The starting design is a 72-residue minibinder that lays its second strand along a strand of its target, the putative snRNP Sm-like protein of Pyrococcus abyssi.

Starting design: SGEPMKMVMILVKAVEDGEEVVVIFLVDVPEGDDKALQATVEETVRDARKFMLKMGLIKNPNFKLEATAKEQ

Target: MAERPLDVIHRSLDKDVLVILKKGFEFRGRLIGYDIHLNVVLADAEMIQDGEVVKRYGKIVIRGDNVLAISPTEE

Structure prediction before any mutation:
């Protein structure tokens, strides 16, 4: 039985994730929320550019229509 | 072909009751057109307000929002 994408994302709650957006924009943070449209909420979020943190945010909401991938990060 | 376009990230921030939230928008704007960029930022703030109210991220429909535009 195939996993549903929201089930995979649900298991990442309270874990660090990397969110990849269009045009190479990337954010890393703790996944604290999502909805059926794949809007996601990150806490302690960081914008990543060329592998480096360039800006820090507290809580960000990324609209699902801009998300290309969501990946757990390693410890 | 159409106008040369670039994708710009617009970050719209609200701080309500001591809680900060930023919503991320990616929009295409014509390159080098400062007036188009400003108009797009203003439109994005209006869209962000609607989205933030719909999602419960802000409660006051007239709350002041700050917007910052970033290019890659």
């Amino acid at each position: 039985m195939a996993e549903r994408p929201l089930d995979v994302i649900h298991r990442s709650l309270d874990k660090d994730v990397l969110v990849i957006l269009k045009k190479g924009f990337e954010f890393r943070g703790r996944l604290i929320g999502y909805d059926i449209h794949l809007n996601v909420v990150l806490a302690d979020a960081e914008m990543i550019q060329d592998g480096e943190v360039v800006k820090r945010y507290g809580k960000i909401v990324i609209r699902g229509d801009n998300v290309l991938a969501i990946s757990p990060t390693e410890e | 072909s159409g106008e040369p376009m670039k994708m710009v990230m617009i970050l719209v921030k609200a701080v309500e009751d001591g809680e900060e939230v930023v919503v991320i928008f990616l929009v295409d704007v014509p390159e080098g057109d400062d007036k188009a960029l400003q108009a797009t930022v203003e439109e994005t703030v209006r869209d962000a307000r609607k989205f933030m109210l719909k999602m419960g991220l802000i409660k006051n429909p007239n709350f002041k929002l700050e917007a910052t535009a970033k290019e890659q």

Binder Val22 and Ile24 form backbone hydrogen bonds with the target strand carrying Lys59 and Val61, while the binder's other strands and helix add contacts on either side. All structures and binding changes described here are computed, and none is confirmed by measurement.

Binder Ile24 rests against target Phe27, so what does Ile24→Leu do? It is predicted to be neutral, and the start remains the running best. Leucine also reaches target Leu21 and Ile60, but losses elsewhere, including binder Glu19's salt bridge to target Lys59, may offset that.

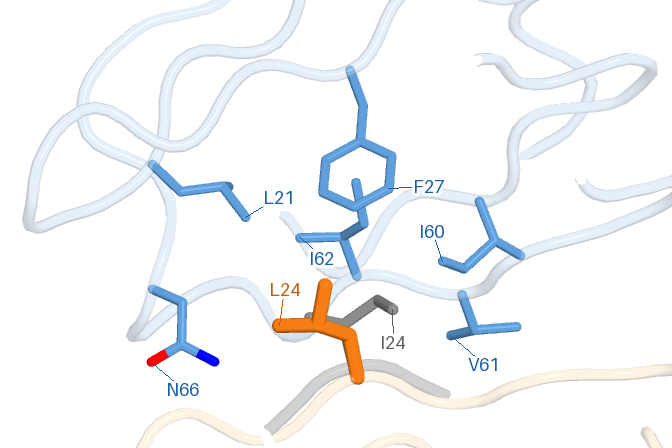
Ile24→Leu near target Leu21, Phe27 and Ile60, with the old side chain gray, the new one orange and target residues blue. These views use one predicted model apiece and draw its polar contacts as dashes; the text counts only contacts that most of the models share.

What follows from Val21→Asp with Met55→Arg, where the valine contacts target Lys59 and the helix methionine grazes target Asp35 and Asn39? The modelled interaction gets far weaker, with no reliable placement of the binder. Aspartate suits strands poorly and may disturb the pairing, though either substitution could be responsible.

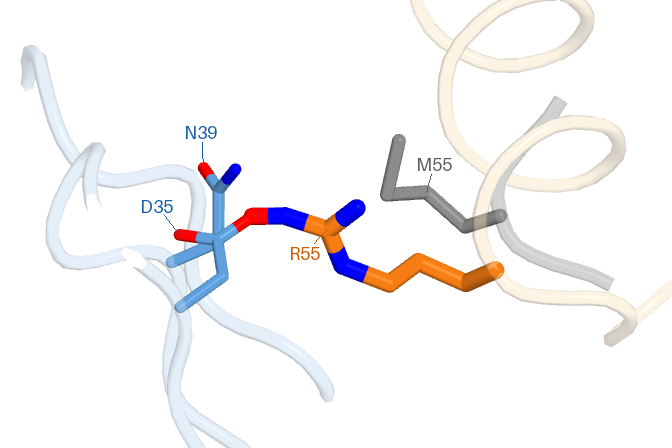
Met55→Arg beside target Asp35 and Asn39.

On the binder's first strand, Met9 covers target Phe25, Phe27 and Met47, and the binder's terminal Gln72 also meets that Phe25. How does Met9→Glu with Gln72→Val fare? The pair is predicted to diminish binding and is dropped. No dependable complex emerges, so contacts cannot explain why.

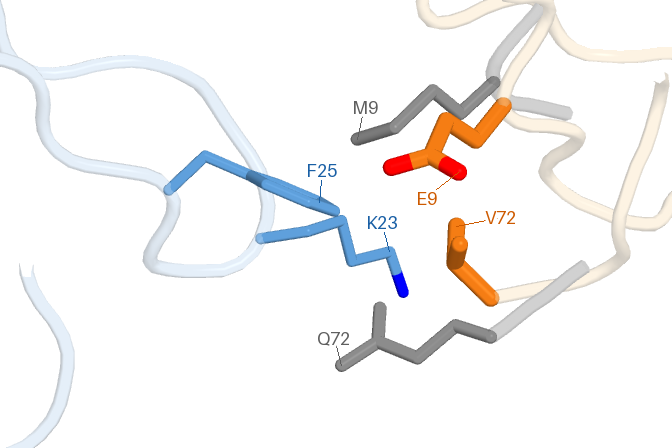
Met9→Glu and Gln72→Val near target Lys23 and Phe25, with the old binder laid onto the new pose.

What if Ile24→Met replaces the branched side chain lying against target Phe27? This variant is predicted to bind worse. Methionine reaches target Leu21 and Ile60 but leaves Phe27, as does binder Met9. Uncovering that ring and ordering a flexible side chain are plausible costs.

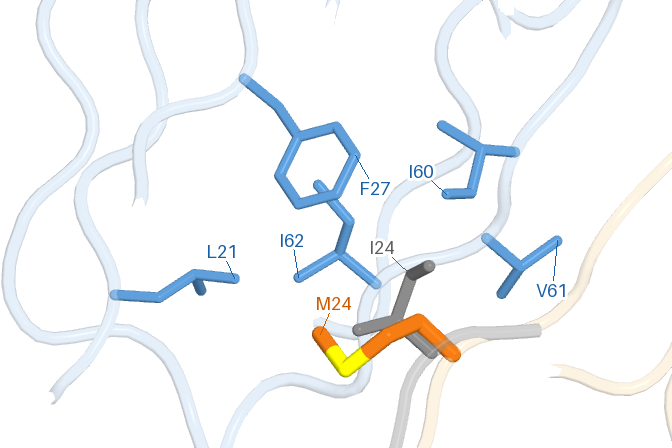
Ile24→Met among target Leu21, Phe27 and Ile60.

Binder Phe25 leans on target Arg63. What happens when Phe25→Val accompanies Met9→Glu, which removes the methionine over target Phe25, Phe27 and Met47? The modelled interaction gets stronger, making this the running best. The binder shifts, bringing its Val22 against target Tyr57 and its Ile24 against target Ile60 and Ile62, while Glu9 makes little contact. Strand-friendly valine may allow a closer fit, but neither substitution is tested alone.

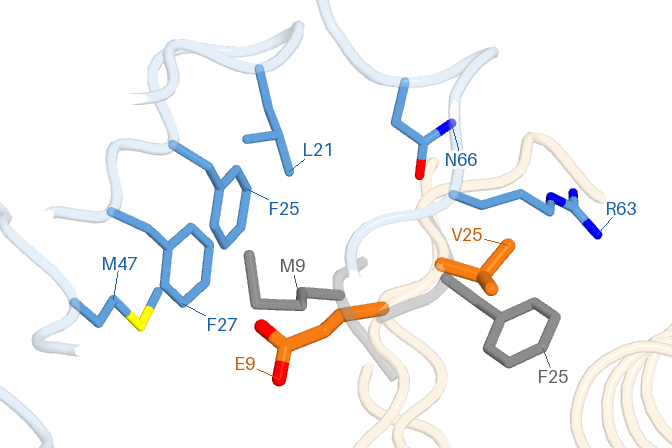
Met9→Glu and Phe25→Val with target Phe25, Phe27, Met47 and Arg63.

The binder's new Val25 still touches target Arg63, so how does Val25→Ala compare? It is predicted to be probably harmful, and valine stays. Alanine keeps that contact and the binder gains others, leaving the apparent decline unexplained.

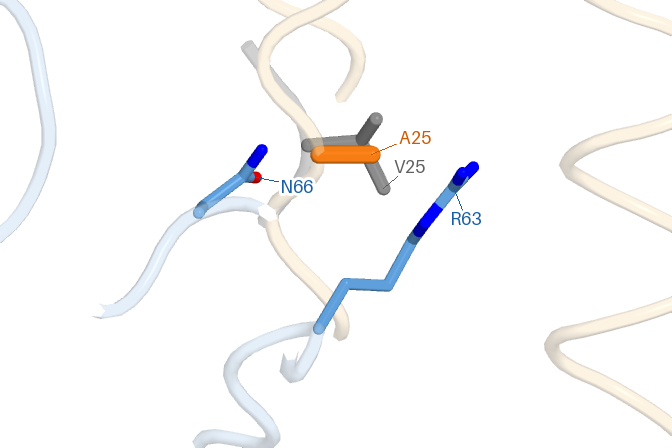
Val25→Ala beside target Arg63 and Asn66.

Binder Val23, in the pairing strand, sits on target Val61. What is the effect of Val23→Ile? It is predicted to be strongly deleterious. No trustworthy bound structure results, and the reason so small a change costs so much is unclear.

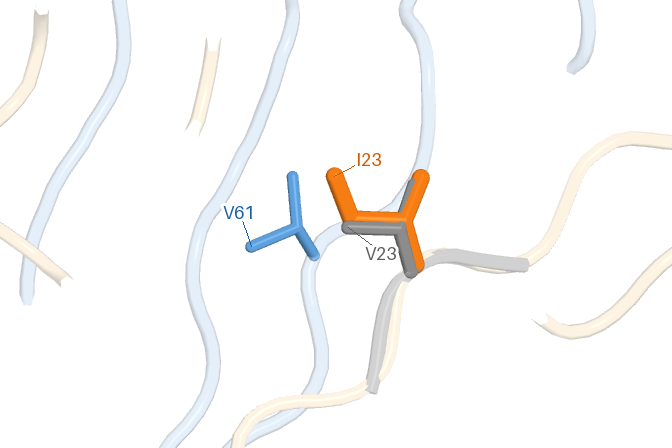
Val23→Ile beside target Val61.

What of Arg46→Lys in the helix with Gly56→Asn in a loop, two binder sites lacking steady target contact? The pair is predicted to be neutral and is not kept. Binder Lys54 gains a salt bridge to target Asp35, but both new residues stay off the interface, which probably explains the indifference.

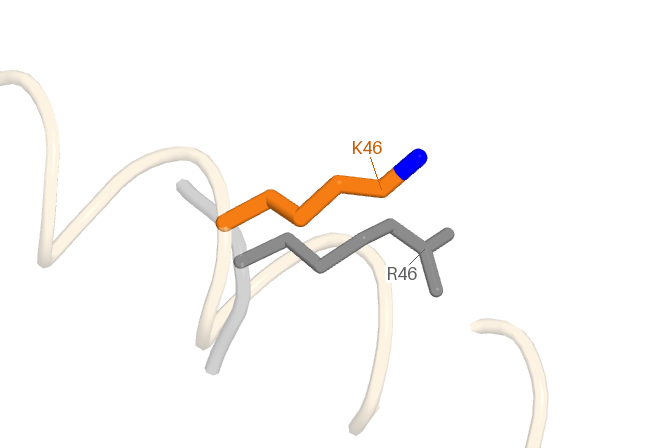
Arg46→Lys, with no target residue close enough to draw.

Binder Val23 contacts target Val61, and binder Ile24 now contacts target Phe27, Ile60 and Ile62. How does Val23→Tyr with Ile24→Leu turn out? It is predicted to boost binding greatly and becomes the running best. Tyrosine spans target Val61 and Arg63, while leucine gives up Ile62 but adds a backbone hydrogen bond to Arg63. A broad ring against arginine and longer strand pairing may reinforce each other. Leucine alone is neutral in the starting design, which points toward tyrosine without isolating its effect.

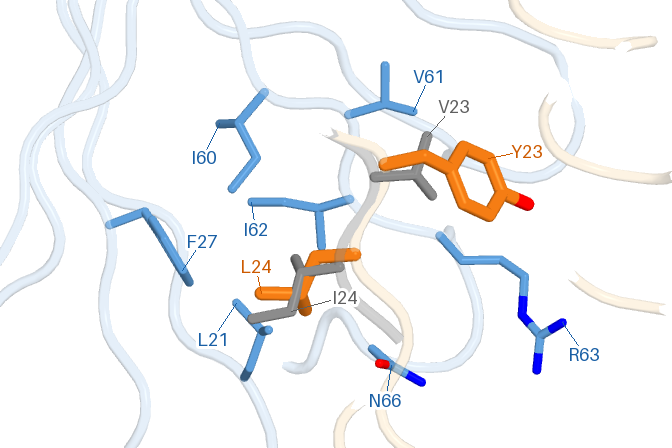
Val23→Tyr and Ile24→Leu with target Phe27, Ile60, Val61 and Arg63.

With binder Tyr23 and Val25 both touching target Arg63, what does Val25→Ala do now? The modelled interaction gets slightly stronger, and alanine is carried forward. It still meets Arg63, although binder Asp47 loses its salt bridge there. Perhaps a smaller residue fits once tyrosine shares that arginine, as the contrast with the earlier alanine trial suggests.

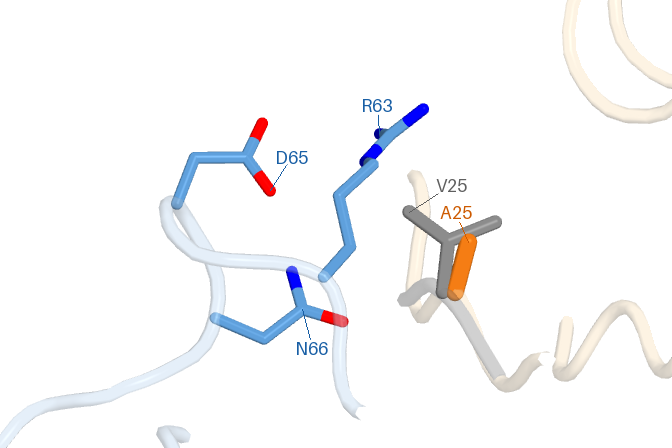
Val25→Ala near target Arg63, Asp65 and Asn66.

Binder Lys54 forms a salt bridge from the helix to target Asp35, and binder Gln72 touches target Phe25. What comes of Lys54→Arg with Gln72→Val? Predicted binding is about the same, so the running best stands. Each replacement keeps its predecessor's partner, apparently doing the same job.

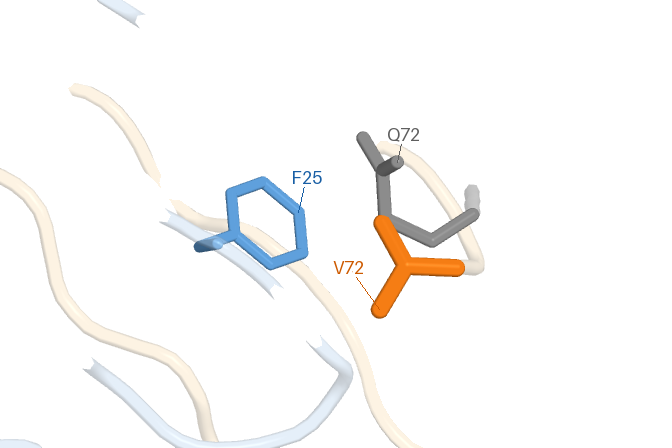
Gln72→Val beside target Phe25.

Suppose Lys54→Arg, at that bridge to target Asp35, comes with Val27→Asp, at a strand position that only brushes target Arg63? The combination is predicted to be harmless but no improvement, and is not kept. Arginine preserves the bridge and aspartate adds one to Arg63, whose value may be cancelled by the cost of stripping water from the charges.

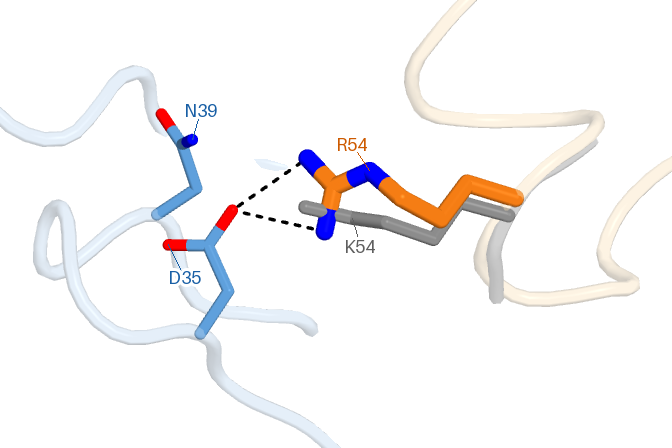
Lys54→Arg near target Asp35 and Asn39.

Binder Val22 touches target Tyr57 and pairs with the target backbone at Lys59 and Val61. How does Val22→Arg behave? It is predicted to be neutral, and valine stays. Arginine retains those contacts and adds a hydrogen bond to Tyr57's backbone, suggesting that the pairing matters more here than the side chain.

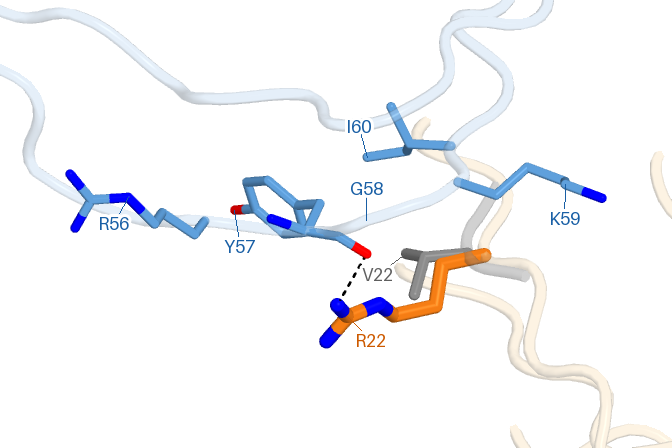
Val22→Arg near target Tyr57, Lys59 and Ile60.

What about Val21→Asp with Val22→Tyr, replacing valines that lie against target Lys59 and Tyr57, respectively? The design is predicted to bind worse. Tyrosine keeps the pairing and adds target Ile60, but aspartate hardly reaches Lys59 despite its opposite charge. Both trials containing Val21→Asp lose ground, which casts suspicion on it without proof.

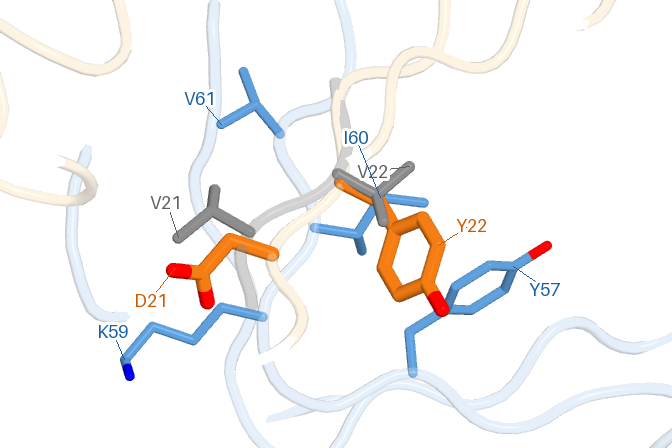
Val21→Asp and Val22→Tyr with target Tyr57, Lys59 and Ile60.

Binder Leu26 nestles among target Lys22, Phe25 and Asn66, so where does Leu26→Asp lead? The modelled interaction holds about steady, and leucine stays. Aspartate forms a salt bridge with target Lys23 and keeps the backbone hydrogen bond to Asn66, seemingly making up for the lost nonpolar contact.

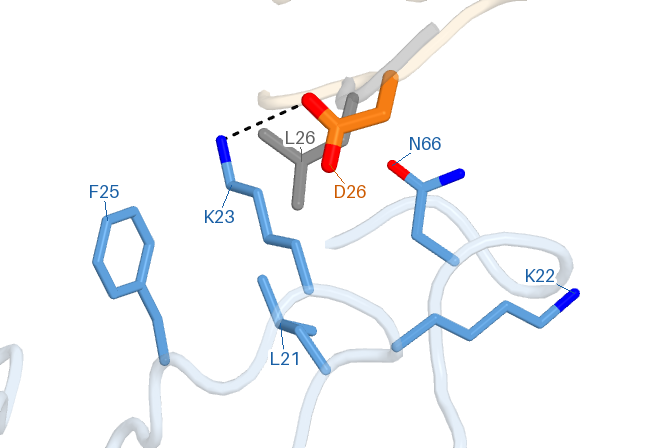
Leu26→Asp among target Lys22, Lys23, Phe25 and Asn66.

Binder Tyr23 covers target Val61 and Arg63, and binder Val27 skims that arginine. What results from Tyr23→Leu with Val27→Glu? The pair is predicted to diminish binding sharply. Leucine touches the same residues, but binder Leu24 loses its backbone bond to Arg63. Glutamate bridges to Arg63 while approaching the like-charged target Asp65. Shorter pairing and repulsion may both contribute.

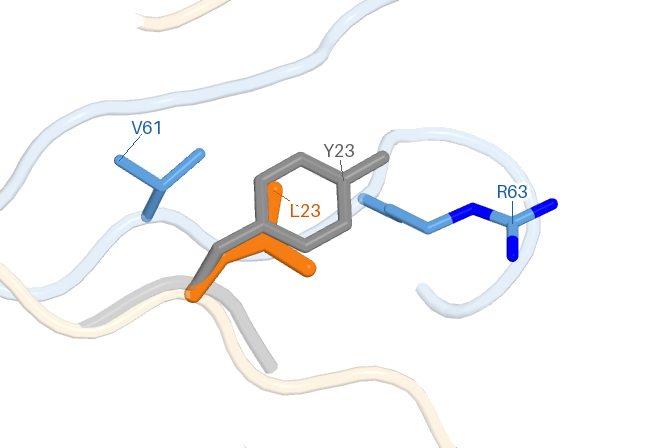
Tyr23→Leu beside target Val61 and Arg63.

Binder Glu9 lies at the fringe of target Phe25 and Met47. What does removing its charge with Glu9→Gln do? The substitution is predicted to be neutral, leaving the running best unchanged. Glutamine makes equally faint contact, so the charge probably matters little.

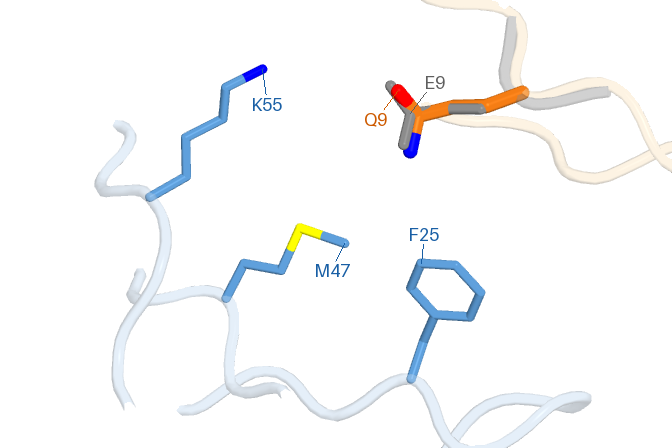
Glu9→Gln near target Phe25 and Met47.

The best design overall carries Met9→Glu, Val23→Tyr, Ile24→Leu and Phe25→Ala, and is predicted to bind far better than the start, with a confidently modelled interface.

Final design: SGEPMKMVEILVKAVEDGEEVVYLALVDVPEGDDKALQATVEETVRDARKFMLKMGLIKNPNFKLEATAKEQ

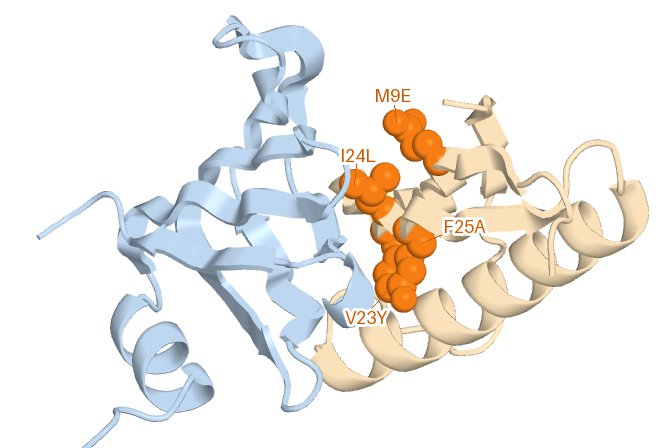
The final complex, with the target pale blue, the binder pale orange and side chains that differ from the start as orange spheres.

Against this target, the predictions favor a binder strand whose positions 22 and 24 pair with the target backbone at Lys59, Val61 and Arg63. The preferred binder side chains are Tyr23 across target Val61 and Arg63, together with Leu24 against target Phe27 and Ile60, and a small residue at 25, with alanine slightly ahead only once that pair is present. Binder Val21 and Leu26 flank this core, while the binder's helix sets Phe51 against target Val41 and Val61 and offers lysine or arginine at 54 to target Asp35.

The predictions disfavor isoleucine at binder position 23 and methionine at 24, as well as the combinations containing aspartate at 21 or joining leucine at 23 with glutamate at 27. Extra salt bridges at the rim bring no clear predicted gain, so the priority is well-packed strand pairing that extends to target Arg63.